Side-chain swaps in a minibinder against a Brevibacterium YlxR domain-containing protein

The target is a YlxR domain-containing protein from Brevibacterium, possibly a single domain of it: MVSSNSAPERMCIGCRARAPQNDLLRLVLQTEPLRIAVDEDRALPGRGAWIHPQADCLEKAVKKSAFAAAFKQRIPRSAYEDHGKWLQKMDNK

The starting design is an 84-residue minibinder: HVREILEELIRDLEGASKEQISFMELGAEMYRIRARRKGLLTPRLERVYKFMLKIIEIFEKNGNSEEVKKEVREELERFLKENQ

All structures and binding effects here are computed, and experiments would be needed to confirm them.

The first step, E25R/M30V/R34E, gives higher predicted affinity than the starting design and becomes the reference, the best design so far. In the binder's second helix, Val30 trades methionine's contact with target Leu25 for Gln54, keeping Pro53 and Leu58. Glu34 gives up arginine's salt bridge to target Asp91 and hydrogen-bonds to the backbone of Ala55 instead of Pro53. Arg25 replaces a salt bridge to target Arg35 with a like-charge pairing, so the swaps need not all be helping.

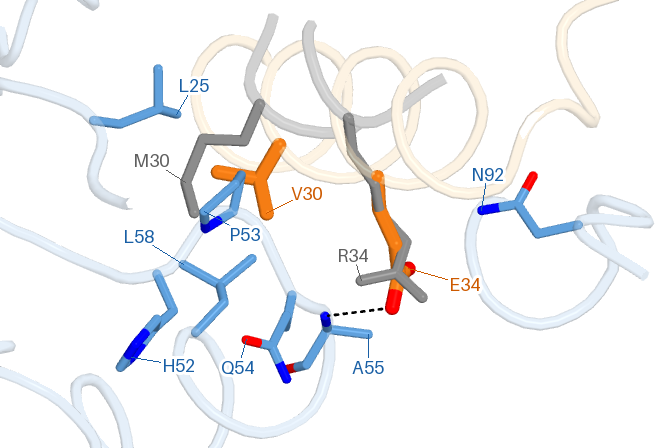
M30V/R34E near target Pro53, Gln54, Ala55 and Leu58, with old side chains gray, new ones orange and target residues blue. Throughout, dashed lines are the polar contacts of just the one model drawn; only those that persist from model to model count as bonds in the text.

The predicted effect of E29R is favorable, and the swap is kept. Glu29 lay against target Val38; arginine preserves that contact and adds a salt bridge to target Glu40. Although binder Arg36 loses its own bridge to Glu40, position 29 appears better suited to a positive charge.

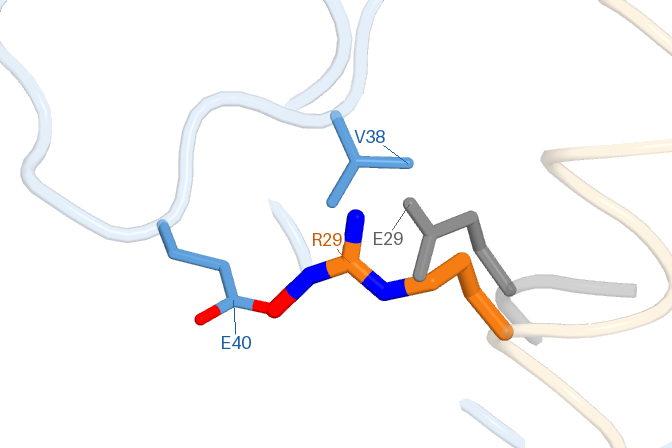
E29R beside target Val38 and Glu40.

After H1Q/E60D, modelled binding improves, and both swaps carry forward. Gln1 loses histidine's hydrogen bond to the backbone of target Lys89, while Asp60, in the third helix, bridges to target Arg35 just as glutamate did. These contacts do not explain the gain.

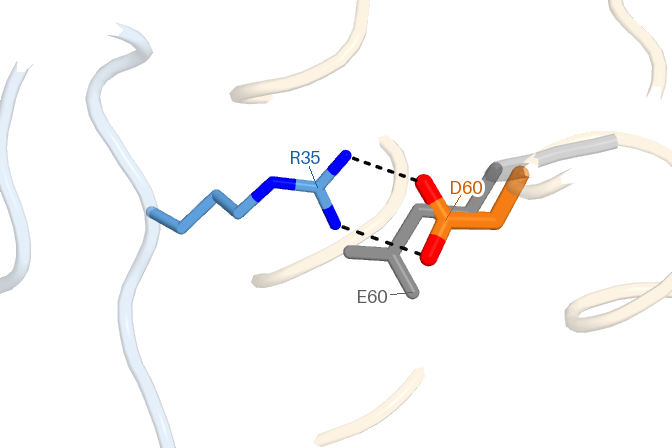
E60D beside target Arg35.

Variant E19K/V30D has far lower predicted affinity than the reference and is dropped. Glu19 rested on target Leu34 and Ala79, and Val30 on Pro53, Gln54 and Leu58, but the variant cannot be placed reliably. Burying a carboxylate in the largely nonpolar site of Val30 is a plausible cause, though the charge reversal at 19 may contribute.

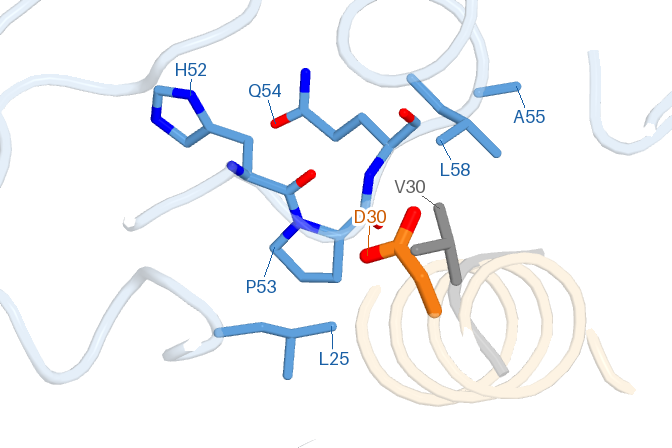
V30D, overlaid on the reference pose, near target Pro53, Gln54 and Leu58.

I56L has essentially no computed effect on binding and is not adopted. Ile56, in the third helix, only grazes target Trp86, and leucine makes no lasting contact. Binder Asp12 gains a hydrogen bond to Trp86 without evident benefit.

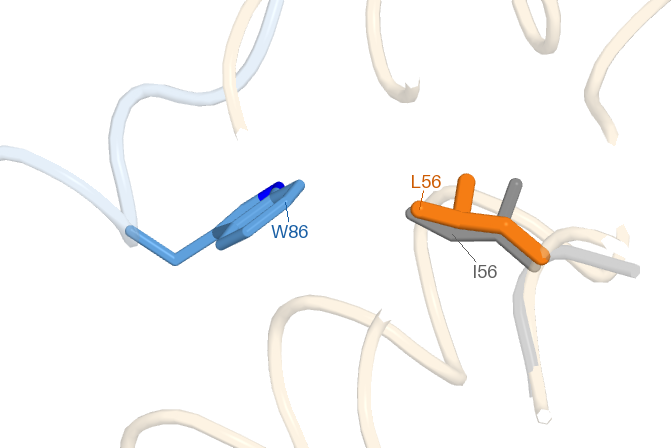
I56L near target Trp86.

With K18R/S22M, predicted binding deteriorates, so the reference stands. Arg18 settles against target Pro33, whereas lysine only brushed Leu34. Met22 extends serine's contacts with target Arg35 and Ile36 to Leu34 and Ile75, but cannot supply the hydroxyl for a hydrogen bond to the Ile36 backbone. That lost bond may outweigh the added packing.

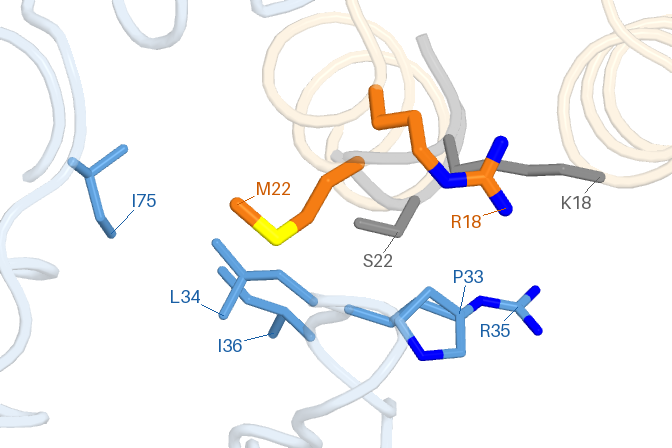
K18R/S22M among target Pro33, Leu34, Arg35, Ile36 and Ile75.

For I21V/F23L/R25K, expected affinity is much lower, and the swaps are discarded. Position 21 stays clear of the target, and Lys25 no longer approaches target Arg35. Phe23 filled a hydrophobic pocket formed by target Ile36, Phe67, Ile75, Ala79 and Tyr80; leucine loses Ile36 and Tyr80 and picks up Phe71 as the binder shifts. Poorer filling of this pocket is the likeliest explanation.

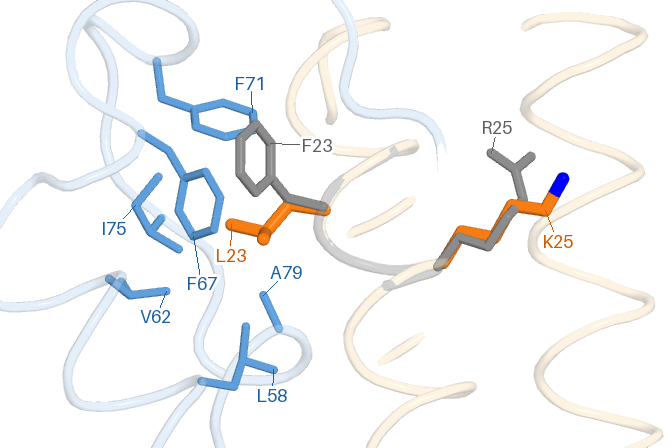
F23L/R25K, with the old binder overlaid on the new pose, near target Phe67, Phe71, Ile75 and Ala79.

The modelled effect of E34G is strongly unfavorable, and glutamate stays. Despite the nearby negative charge of target Asp56, Glu34 packed against Gln54 and Ala55 and hydrogen-bonded to the Ala55 backbone. Glycine merely skims target Pro53, and binder Ser22 also loses its hydrogen bond. This lone swap shows that position 34 matters in the prediction, probably through its anchoring contacts and perhaps because glycine destabilizes helices.

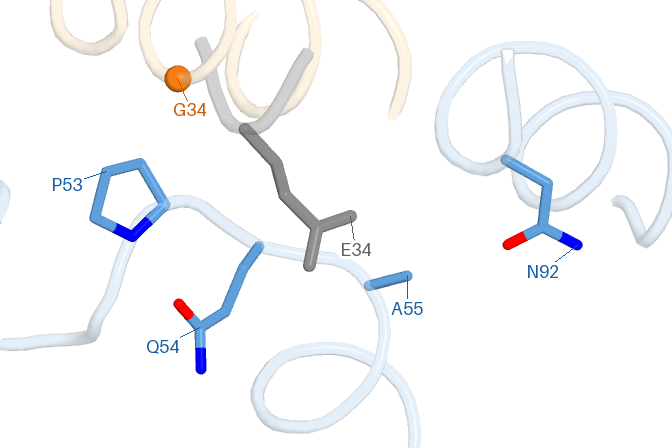
E34G beside target Pro53, Gln54 and Ala55.

Following I5F/S22Q/Y31F, computed binding deteriorates sharply, and none of the swaps is retained. In the first helix, Phe5 keeps isoleucine's contacts with target Trp86 and Met90 but loses Lys89. Gln22 loses both packing and hydrogen bonding to target Ile36. Phe31 remains on target Ala55 and Leu87 but exchanges Gln88 for Met90, and a backbone hydrogen bond to Asn92 disappears. Any of these losses could be responsible.

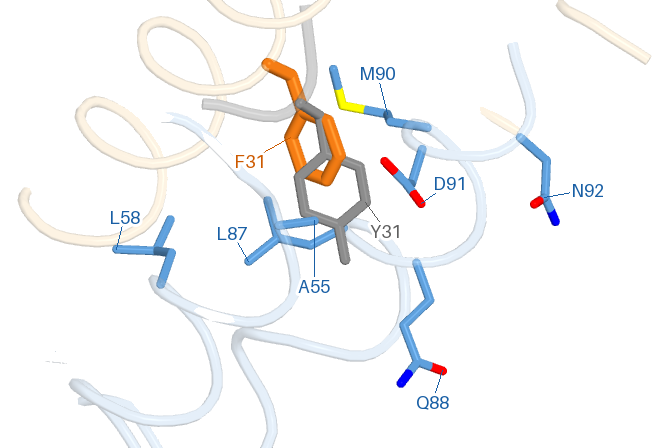
Y31F near target Ala55, Leu87, Gln88, Met90 and Asn92.

Variant S22T/Y31F/Y49S falls far below the reference in predicted affinity and is set aside. No dependable pose emerges, so its contacts are unknown. The swaps add a branch beside the target Ile36 backbone, remove the hydroxyl at 31, and delete the third-helix ring that lay on target Met90 and hydrogen-bonded to Asn92. Their effects cannot be separated.

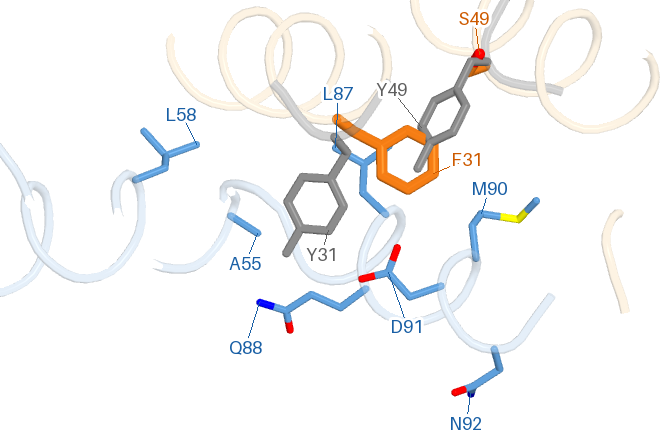
Y31F/Y49S near target Ala55, Leu87, Met90 and Asn92.

The predicted effect of E19I/Y31W is about neutral, leaving the reference unchanged. Ile19 keeps glutamate's contacts with target Leu34 and Ala79 and adds Arg35. Trp31 covers target Ala55, Leu87 and Gln88 as tyrosine did, without the backbone bond to Asn92. Unless the swaps offset each other, neither the charge at 19 nor that bond seems essential.

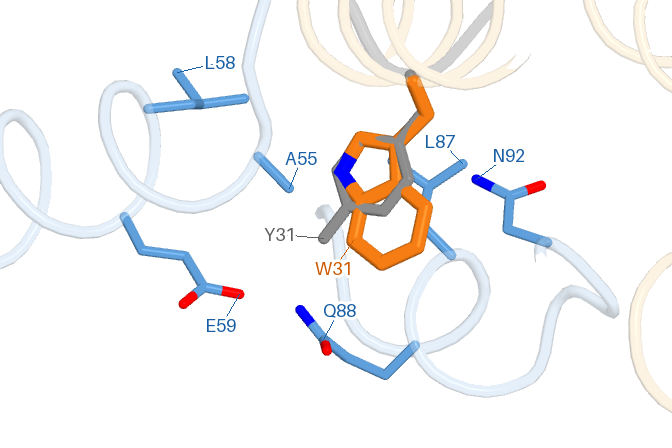
Y31W against target Ala55, Leu87 and Gln88.

After L9M/F23L, modelled binding is much weaker, and the pair is dropped. Met9 sits on target Trp86 just as leucine did. Of phenylalanine's partners in the target pocket, Leu23 keeps Phe67 and Tyr80 but lets go of Ile36, Ile75 and Ala79, again pointing to the missing ring.

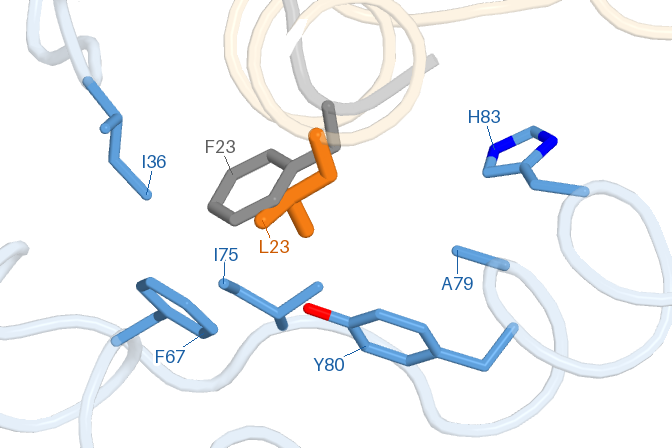
F23L among target Ile36, Phe67, Ile75, Ala79 and Tyr80.

Variant F23L/R29Q has far lower expected affinity and is also rejected. Leu23 gains target His83 but loses Ile36 and Ile75, while neutral Gln29 stays on target Val38 and forfeits the salt bridge to Glu40. F23L never appears alone, but its recurring association with large predicted losses suggests that leucine is too small for the pocket.

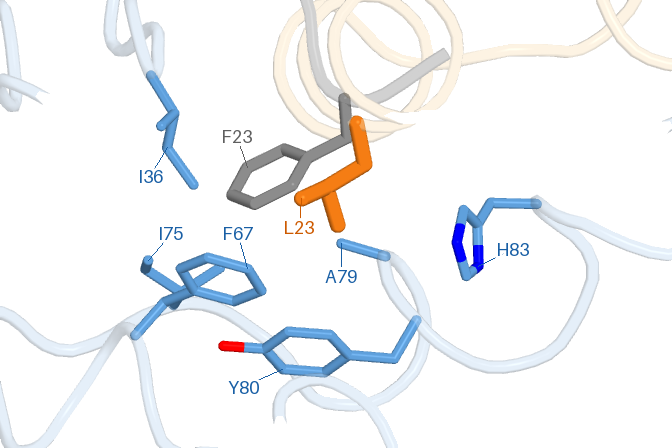
F23L near target Ile36, Phe67, Ile75 and His83.

The computed effect of L26W/E34D/Y49V is severely unfavorable, so the reference holds. The variant has no trustworthy pose. Tryptophan may be too bulky where Leu26 nestled among target Leu27, Ile36, Leu58 and Phe67. Asp34 may also be too short to reach the target Ala55 backbone, and Val49 lacks the ring that covered target Met90.

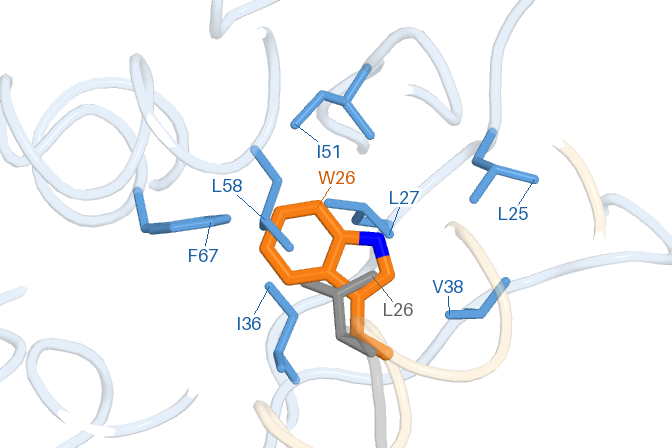
L26W, overlaid on the reference pose, among target Leu27, Ile36, Leu58 and Phe67.

With I33Y/E34I, predicted binding deteriorates greatly, and both swaps are discarded. The model again finds no convincing placement. Tyrosine could crowd target Leu25 and Pro53, where Ile33 rested, and the side chain of Ile34 cannot hydrogen-bond to target Ala55, which fits the result with glycine.

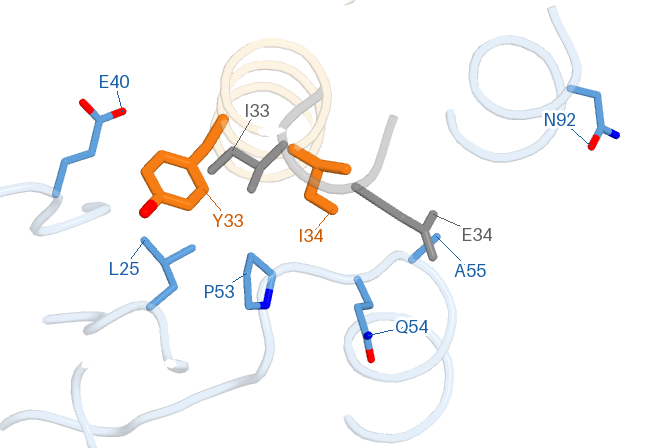
I33Y/E34I near target Leu25, Pro53, Gln54 and Ala55.

Variant D12R/Y49W has higher predicted affinity and becomes the reference. Asp12, in the first helix, had only marginal contact with target Trp86; arginine packs against that ring and forms a salt bridge with Asp82. Trp49 exchanges tyrosine's contacts with target Met90 and Asn92 for packing on Leu87 and a hydrogen bond to Asp91. Either could account for the gain, which comes despite the loss of the bridge between binder Glu8 and target Lys89.

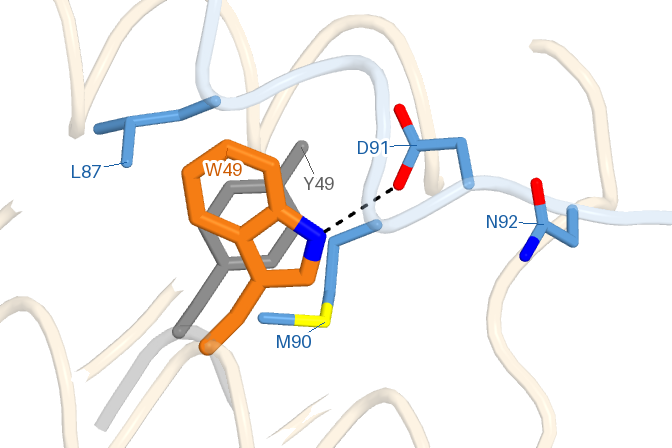
Y49W near target Leu87, Met90, Asp91 and Asn92.

The modelled effect of I5G/W49F is unfavorable, and neither swap is kept. Glycine removes most of Ile5's packing against target Lys89 and Met90. Phe49 scarcely reaches target Leu87 and has no indole NH to offer Asp91. Both changes probably loosen the hold on the target's C-terminal end.

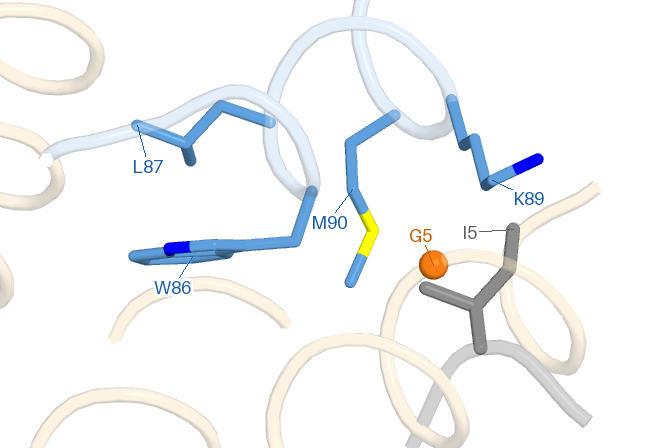
I5G near target Trp86, Lys89 and Met90.

After Q20R/Y31Q, expected binding is far weaker, so the reference remains. Arg20 preserves glutamine's hydrogen bond to the backbone of target Ser78, loses Ala79 and gains a salt bridge to Glu81. In this reference, Tyr31 lies among target Ala55, Leu58, His83, Gly84, Lys85 and Gln88 and hydrogen-bonds to His83. Gln31 bonds to the backbones of target Gly84 and Gln88 but packs only on Gln88, suggesting that the new polar contacts cannot replace the ring.

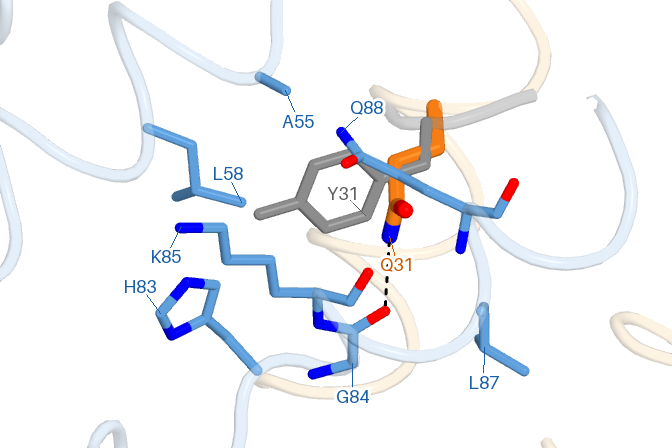
Y31Q among target Ala55, Leu58, His83, Gly84 and Gln88.

Variant E19Q/A35V has lower predicted affinity than the reference and is not adopted. Gln19 touches target Leu34 and Ala79 as glutamate did, and Val35, like alanine, only brushes target Asp91. These contacts explain little, but binder Leu45 and Trp49 lose hold of Asp91, and binder Leu9 of target Leu87, perhaps because valine disturbs the neighboring packing.

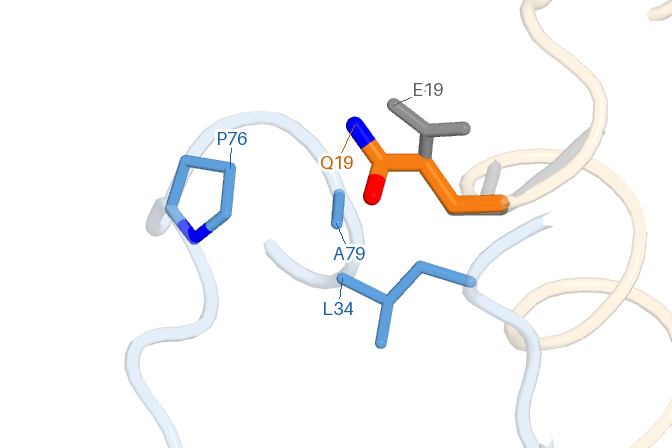
E19Q near target Leu34, Pro76 and Ala79.

The best design overall carries H1Q/D12R/E25R/E29R/M30V/R34E/Y49W/E60D. It has a confidently modelled interface and is predicted to bind far better than the starting design.

Its sequence is: QVREILEELIRRLEGASKEQISFMRLGARVYRIEARRKGLLTPRLERVWKFMLKIIEIFDKNGNSEEVKKEVREELERFLKENQ

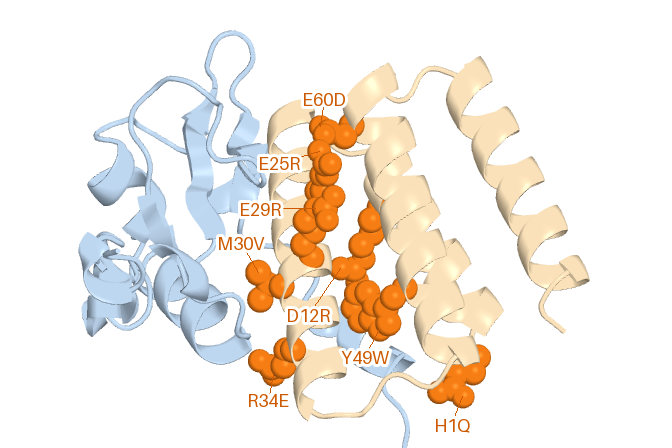
The whole final complex, with the target pale blue, the binder pale orange and side chains that differ from the start as orange spheres.

The predictions favor an interface centered on the binder's second helix. It carries phenylalanine at 23 for the pocket around target Phe67, aliphatic residues at 26, 30 and 33, and a large aromatic residue at 31, either tyrosine or apparently tryptophan. Around this core they favor serine at 22 and glutamate at 34, bonding to the backbones of target Ile36 and Ala55, and arginine at 29 opposite target Glu40. On the flanking helices, they favor hydrophobic residues at 5 and 9 against the target's Trp86 to Met90 stretch, along with the pairing of Arg12 and Trp49, which reach target Asp82 and Asp91.

They disfavor glycine at 34 most directly. On the evidence of combined swaps, they also argue against shrinking the side chains at 5, 23, 31 or 49, enlarging those at 22, 26 or 33, and burying an acid at 30.